Substitutions in a nanobody designed against a HicB-like antitoxin

The target is a bacterial protein containing a HicB-like antitoxin domain.

Target sequence: MKTLNDYMKMSYRMEIVEDKDEGGYVVSYPDLPGCITCGKTIEDAVVNAVDAKKAWIEAALEEGIEIHEPDNLEDYLQMSSTFLHC

Starting nanobody, numbered sequentially along the chain: QVQLQESGGGLVQAGGSLRLSCTTSGFPFEFSYMSWFRQAPGEEREFVGEIGRSDRFTRYADSVKGRFTISRDNAKNTFYLQMNSLKTEDTAVYYCARMFVAFSDLVSEALYTPWGQGTQVTVSS

The predicted pose of the binder on its target:
Amino acid sequence: MKTLNDYMKMSYRMEIVEDKDEGGYVVSYPDLPGCITCGKTIEDAVVNAVDAKKAWIEAALEEGIEIHEPDNLEDYLQMSSTFLHC
Amino acid sequence: QVQLQESGGGLVQAGGSLRLSCTTSGFPFEFSYMSWFRQAPGEEREFVGEIGRSDRFTRYADSVKGRFTISRDNAKNTFYLQMNSLKTEDTAVYYCARMFVAFSDLVSEALYTPWGQGTQVTVSS
Repeated sequence: MKTLNDYMKMSYRMEIVEDKDEGGYVVSYPDLPGCITCGKTIEDAVVNAVDAKKAWIEAALEEGIEIHEPDNLEDYLQMSSTFLHC
Repeated sequence: QVQLQESGGGLVQAGGSLRLSCTTSGFPFEFSYMSWFRQAPGEEREFVGEIGRSDRFTRYADSVKGRFTISRDNAKNTFYLQMNSLKTEDTAVYYCARMFVAFSDLVSEALYTPWGQGTQVTVSS
């Protein structure tokens, strides 16, 4: 069974969206459902998102919720490079 | 220093109404998601509801939906729980919390820090 530390070493991607209606930036993790936070600046939002990932995984482990693992970084980079060359 | 302080609890008869306040300091309230929980003696904490950065997005536990309303005033660093049509089952200590992670179905204490001190609500028949 994987631990918090094992998951924290995995490459979960972040999605950052500027909130034009209320200001600031929203960060979510596509592979961690409901792991969403925000901040006034991109820097603040990303710092908050790293803390949110840890808290989300701790909660999921405590409650026995299965944690989806991300695609490994190598697979992601291969896919992204293909799109950039189109 | 981060602080949350609940107020407005008390004794009320069933069918009555009560409004709780949670006043905050020491963190960027405008960029924080907030929640209400309650705990009756000998029971686990129960999610009551949550609010996004404005009144436009709220979510409630089924047991209180339609009776309770959460709102916030970012200028005052305060958010509220309006409780209507109170039942004896609503008797509990009510806590406000800063949500570390928004809109999750998870209830672990790690997601909701810091917590307030709590305010007692007692609903008599």

Every structure and binding outcome here is a computed prediction, and none comes from a measurement.

1. What happens with F100->L, in the binder's CDR3, where the phenylalanine rests against target D51 and A55? The modelled interaction gets much stronger, and this variant becomes the parent, the design on which further substitutions are made. L100 touches only A55, and binder F31, Y33 and R53 each lose a contact with target T37 or C38. A smaller, nonaromatic side chain may sit more easily against the target helix, but the contacts alone do not explain the gain.

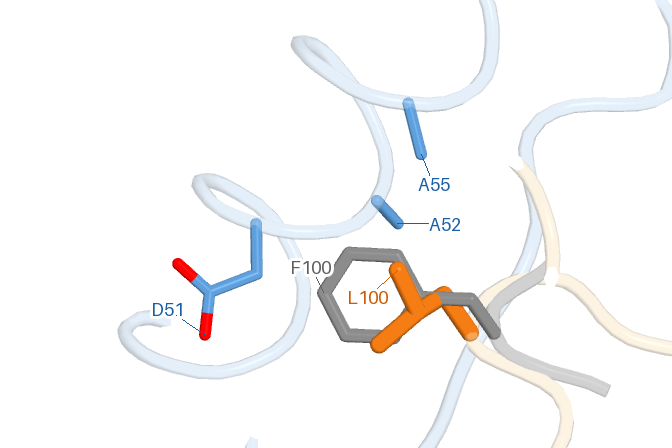
F100->L beside target D51, A52 and A55, with the old side chain in gray, the new one in orange and target residues in blue. Throughout, dashed lines are the polar contacts of just the one model drawn; the text follows the consensus of the predictions, so the two can differ.

2. Binder S108, also in CDR3, touches target A59 and hydrogen bonds to E62, with a backbone hydrogen bond to E63, so what does S108->N do? Predicted affinity is about the same, and the parent stays. N108 still touches A59 and bonds to both glutamates, although binder V107 loses its backbone hydrogen bond to E63. The amide can apparently stand in for the hydroxyl as a donor to this acidic patch.

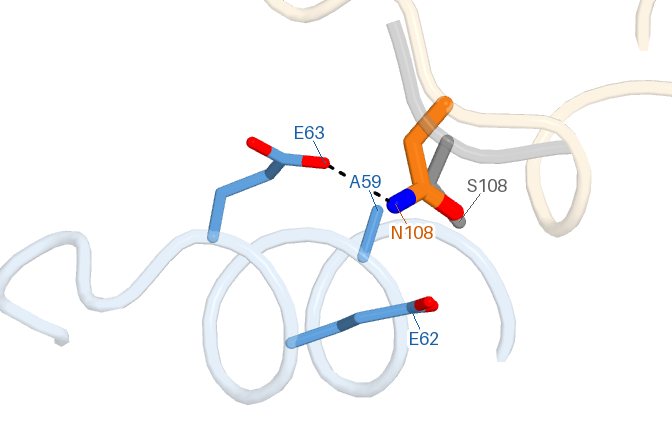
S108->N with target A59, E62 and E63.

3. How does A110->W fare, replacing a CDR3 alanine that lies against target E58? It comes out far behind in the prediction and is dropped. W110 keeps the E58 contact and adds a hydrogen bond to target E62, so lost contacts are not the explanation. Fitting a large ring beside the charged face of the helix may cost more than the new bond returns.

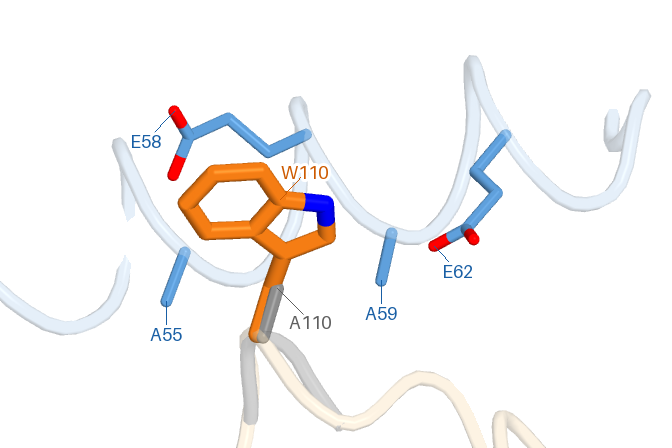
A110->W with target A55, E58, A59 and E62.

4. What does S108->P do in place of the serine that meets target A59, E62 and E63? The variant is predicted to bind much more weakly, so serine stays. P108 touches A59 and E63 but hydrogen bonds to neither glutamate, and binder L106 and V107 also lose their contacts with E63. Proline has no hydroxyl or backbone NH to donate, and its ring restricts the backbone, which probably disturbs this stretch of the loop. The lost V107 bond is unlikely to be the whole cause, since the asparagine variant loses it too.

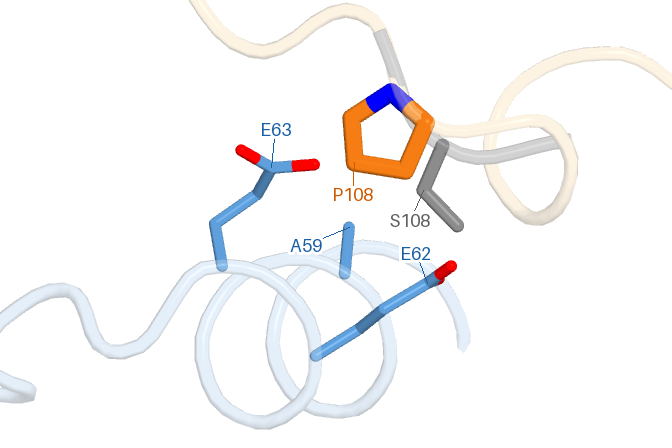
S108->P with target A59, E62 and E63.

5. In CDR3, binder L106 lies against target W56, A59 and E63, and L111 against A55 and A59, so what follows from L106->K + L111->I? The predicted effect is strongly negative, and neither substitution is kept. The nanobody cannot be placed reliably on the target, leaving no new contacts to read. Lysine would bring a charge to a largely nonpolar patch, and isoleucine moves a branch closer to the backbone, but their effects cannot be separated here.

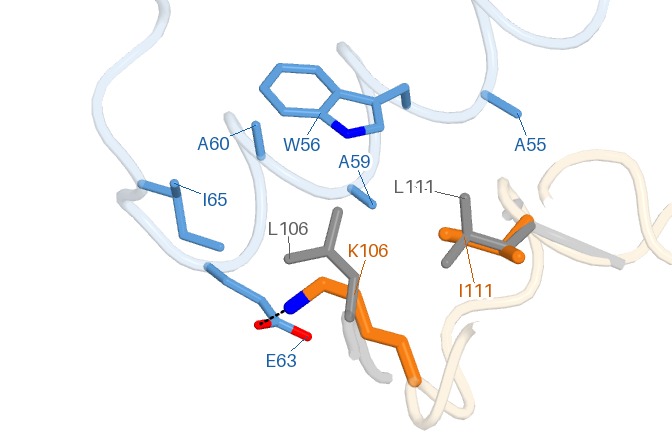
L106->K + L111->I with target A55, W56, A59, A60, E63 and I65.

6. What comes of F31->Y, which adds a hydroxyl to the CDR1 ring lying over target G39 and K40? The variant comes out level in the prediction, and the parent is retained. Y31 covers the same residues. The ring probably supplies the contact, since glycine lets a flat side chain approach the target backbone, while the hydroxyl makes little difference.

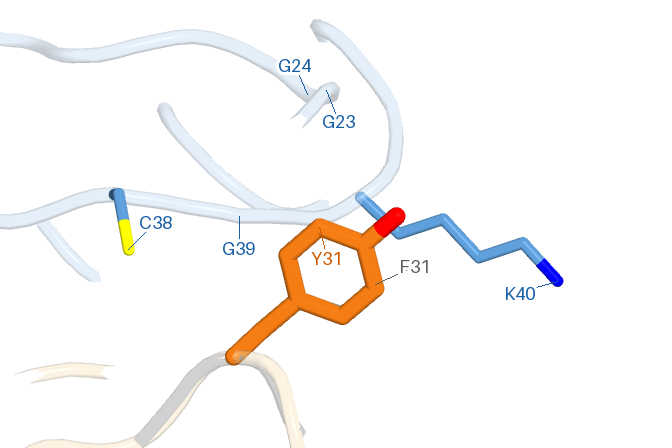
F31->Y with target G23, G24, C38, G39 and K40.

7. Binder R53, in CDR2, forms a salt bridge with target D19, touches E22 and hydrogen bonds to the backbone of E22 and G23, so how does R53->K compare? The modelled interaction is essentially unchanged, and arginine stays. K53 keeps the salt bridge, the E22 contact and the G23 bond, loses the E22 backbone bond and reaches target C38. Elsewhere, binder F31 meets target G24, and L100 gains a backbone hydrogen bond to target T37. A long, positively charged side chain seems to be what suits this acidic site.

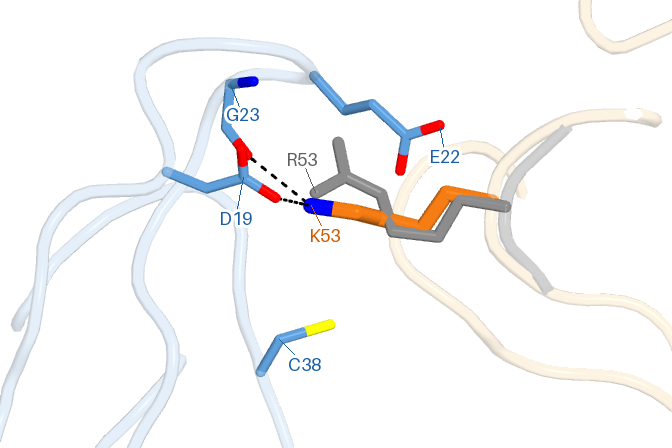
R53->K with target D19, E22, G23 and C38.

8. What about F31->Y + S108->A, changing both the ring over target G39 and K40 and the serine that meets target A59, E62 and E63? Predicted affinity is lower, and the pair is set aside. Y31 keeps the ring's contacts, while A108 retains A59 and the backbone bond to E63 but has no bond to E62. Because F31->Y alone is neutral on this parent, the missing serine hydroxyl is the likely cause. That agrees with asparagine, which keeps the E62 bond and is tolerated.

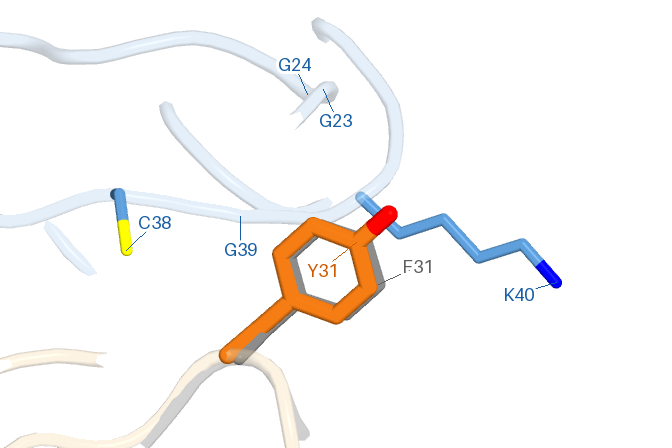
F31->Y from the paired variant, with target G23, G24, C38, G39 and K40.

9. Binder F57 in CDR2 only grazes target E22, and M99 in CDR3 has no consistent target contact, so what is the effect of F57->T + M99->S? The variant is predicted to bind more tightly and becomes the parent. Neither new residue makes a lasting contact with the target. However, binder Y33 now touches target T37, L100 makes a backbone hydrogen bond to T37, and L106 reaches target A60. The smaller, polar side chains may let the loops settle differently, though neither substitution can be credited alone.

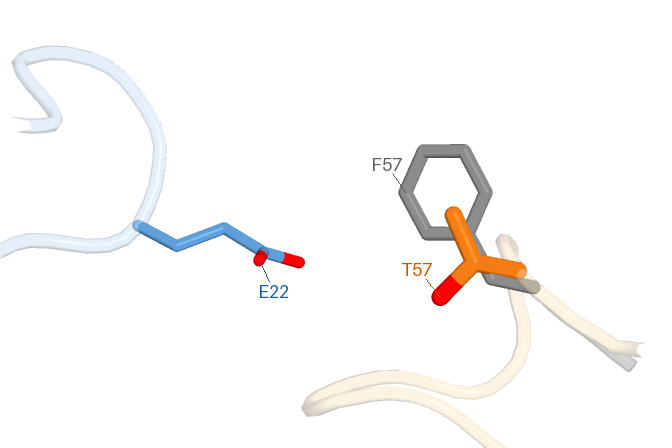
F57->T with target E22.

10. What does R53->P + V101->A do, given that binder R53 engages target D19, E22 and G23, and V101 in CDR3 nestles among target C35, A52 and W56? It falls far behind in the prediction, and the parent stands. No dependable arrangement of the complex emerges. Proline would remove the salt bridge and alanine would fill less of a hydrophobic pocket, so either or both could be responsible.

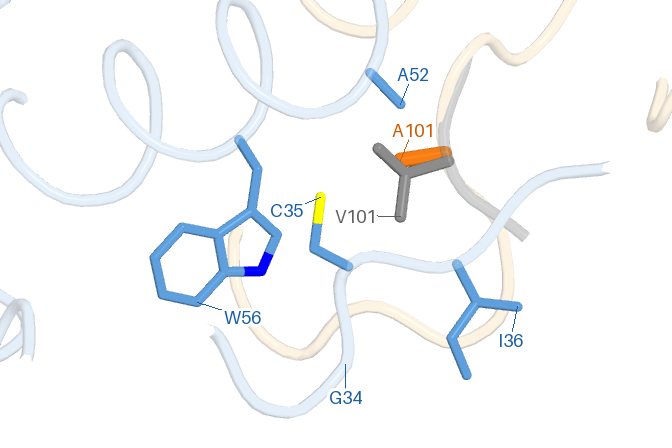
V101->A, overlaid on the parent's pose, with target G34, C35, I36, A52 and W56.

11. How does the design respond to T113->S, late in CDR3, where the threonine makes no regular contact with the target? The predicted effect is positive, and this variant is the new parent. S113 has no regular contact either, and binder L100 loses its backbone hydrogen bond to target T37. The contacts do not account for the gain, which might reflect a change in the loop's preferred shape once the methyl group is gone.

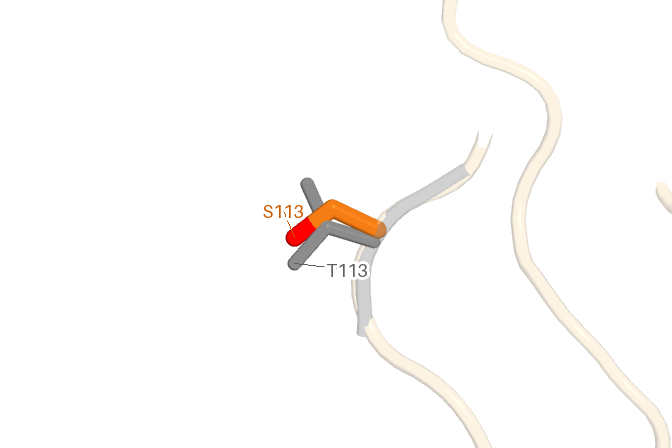
T113->S, with no target residue near enough to be drawn.

12. Binder A102 in CDR3 pairs its backbone with that of target I36 through a hydrogen bond, so what happens with A102->Y? The modelled interaction gets weaker, and alanine stays. Y102 keeps the bond and spreads over the target strand at I36, T37 and C38. Meanwhile, binder Y33 loses target T37 and C38, and V101 loses target C35. The new ring appears to gain its contacts by displacing neighbors that already cover this surface.

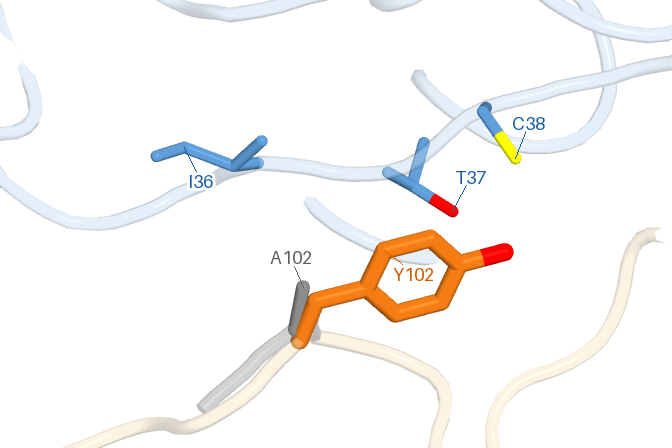
A102->Y with target I36, T37 and C38.

13. Where does R53->Y + L111->I land, when the arginine engages target D19, E22, G23 and C38 and the leucine spans target A55 and A59? Predicted affinity is much lower, so the parent is unchanged. Y53 hydrogen bonds to D19 and touches D19, E22, V26 and C38 on the target, but the salt bridge and the bonds to the target backbone are gone. I111 touches only A55, while binder L106 loses target A60 and A102 gains contact with target I36. Both the lost charge and the poorer coverage of the helix are plausible causes, and this variant does not distinguish them.

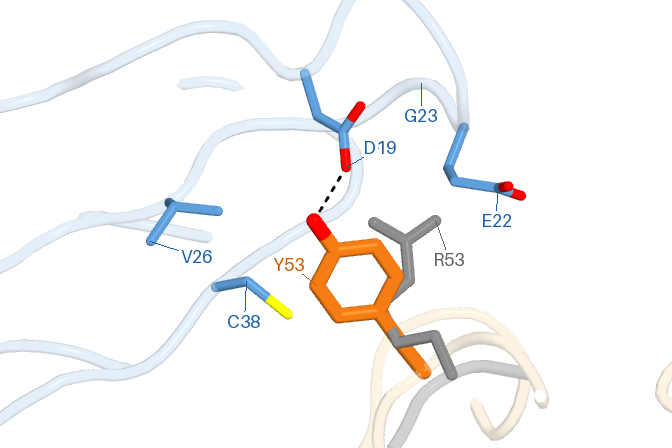
R53->Y with target D19, E22, G23, V26 and C38.

14. What is the result of L111->R, at the leucine that lies across target A55 and A59? This variant is predicted to bind far more weakly and is not kept. R111 touches A59 but loses A55. These alanines sit one helical turn apart and form a small nonpolar surface, which likely suits a compact hydrophobic side chain better than a long, charged one.

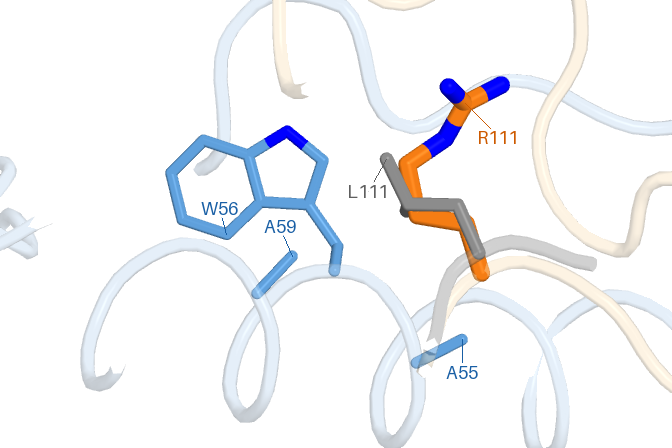
L111->R with target A55, W56 and A59.

15. Binder S54 in CDR2 hydrogen bonds to target E22, and V101 sits among target C35, A52 and W56, so how does S54->A + V101->Y turn out? The predicted effect is large and negative, and the parent remains. The modelled placement is too uncertain to assign contacts. Alanine cannot make the serine's side-chain bond, and tyrosine may be too big for the valine's pocket, but neither substitution is tested alone.

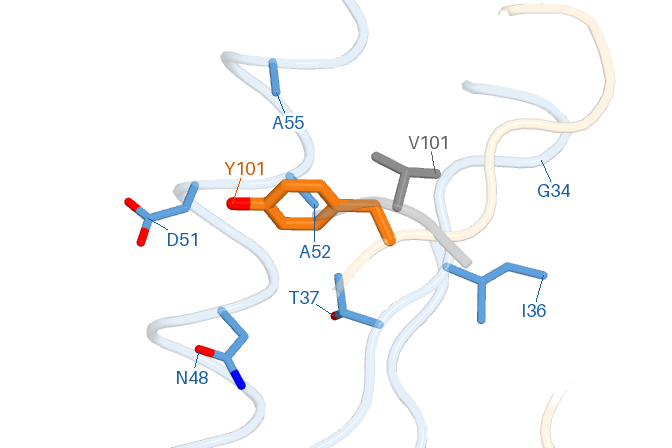
V101->Y with target G34, I36, T37, N48, D51, A52 and A55.

16. How does S108->P behave on the present parent, whose serine still touches target A59 and bonds to E62 and E63? The modelled interaction again gets much weaker, and serine is retained. P108 touches only A59, binder L106 loses target W56 and A60, and V107 loses its backbone bond to E63. A similar result on two parents suggests that proline conflicts with the hydrogen bonding and shape of this part of the loop.

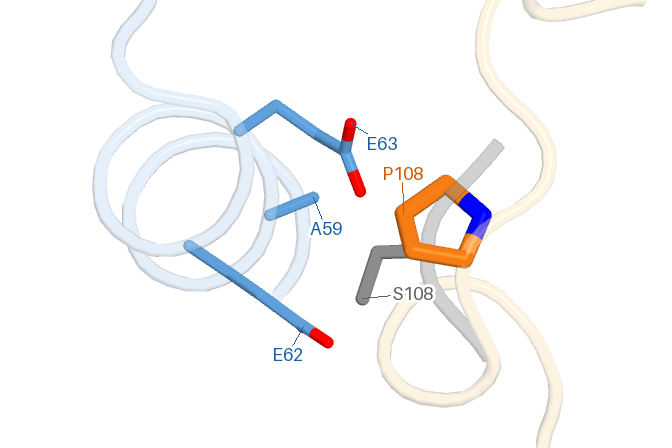
S108->P beside target A59, E62 and E63.

The best design in the series is variant 11, which carries F57->T + M99->S + F100->L + T113->S. It comes out far ahead of the starting nanobody in the prediction, and its interface is modelled with confidence.

Final sequence: QVQLQESGGGLVQAGGSLRLSCTTSGFPFEFSYMSWFRQAPGEEREFVGEIGRSDRTTRYADSVKGRFTISRDNAKNTFYLQMNSLKTEDTAVYYCARSLVAFSDLVSEALYSPWGQGTQVTVSS

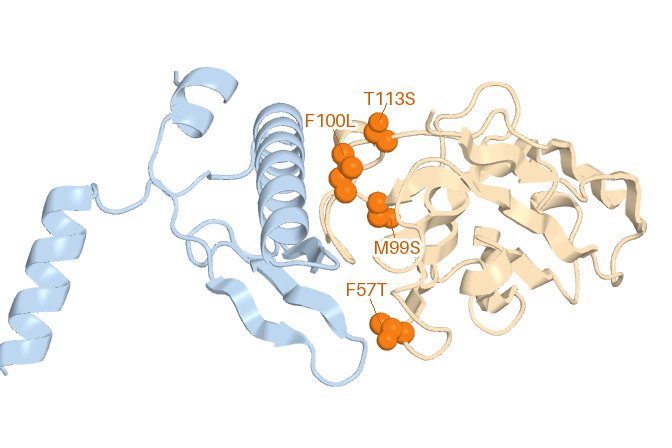
The whole final complex, with the target in pale blue, the binder in pale orange and the side chains that differ from the start as orange spheres.

Against the target helix, the predictions favor medium-sized aliphatic side chains in CDR3. Binder L100 rests on target A55, V101 on C35, A52 and W56, L106 on W56, A59, A60 and E63, and L111 on A55 and A59. Beside them, binder position 108 does best with a hydrogen bond donor for target E62, either serine or asparagine, and position 110 with a small residue against target E58.

Along the target strand, they favor a small binder A102 that bonds to the backbone of I36 and leaves room for binder Y33 on T37 and C38. Either phenylalanine or tyrosine at binder position 31 covers target G39 and K40. The acidic target residues D19 and E22 are matched by arginine or lysine at binder position 53, with S54 also bonding to E22. Outside the main contacts, binder T57 and S99 are favored as a pair, as is S113.

The predictions disfavor large aromatic rings at binder positions 100, 102 and 110, proline and probably alanine at 108, and arginine at 111. Paired variants also counsel caution about removing the charge at 53, resizing V101 or putting a charge at 106. Throughout, added contacts are a poor guide to predicted affinity, and how well a side chain fits among its neighbors appears to matter more.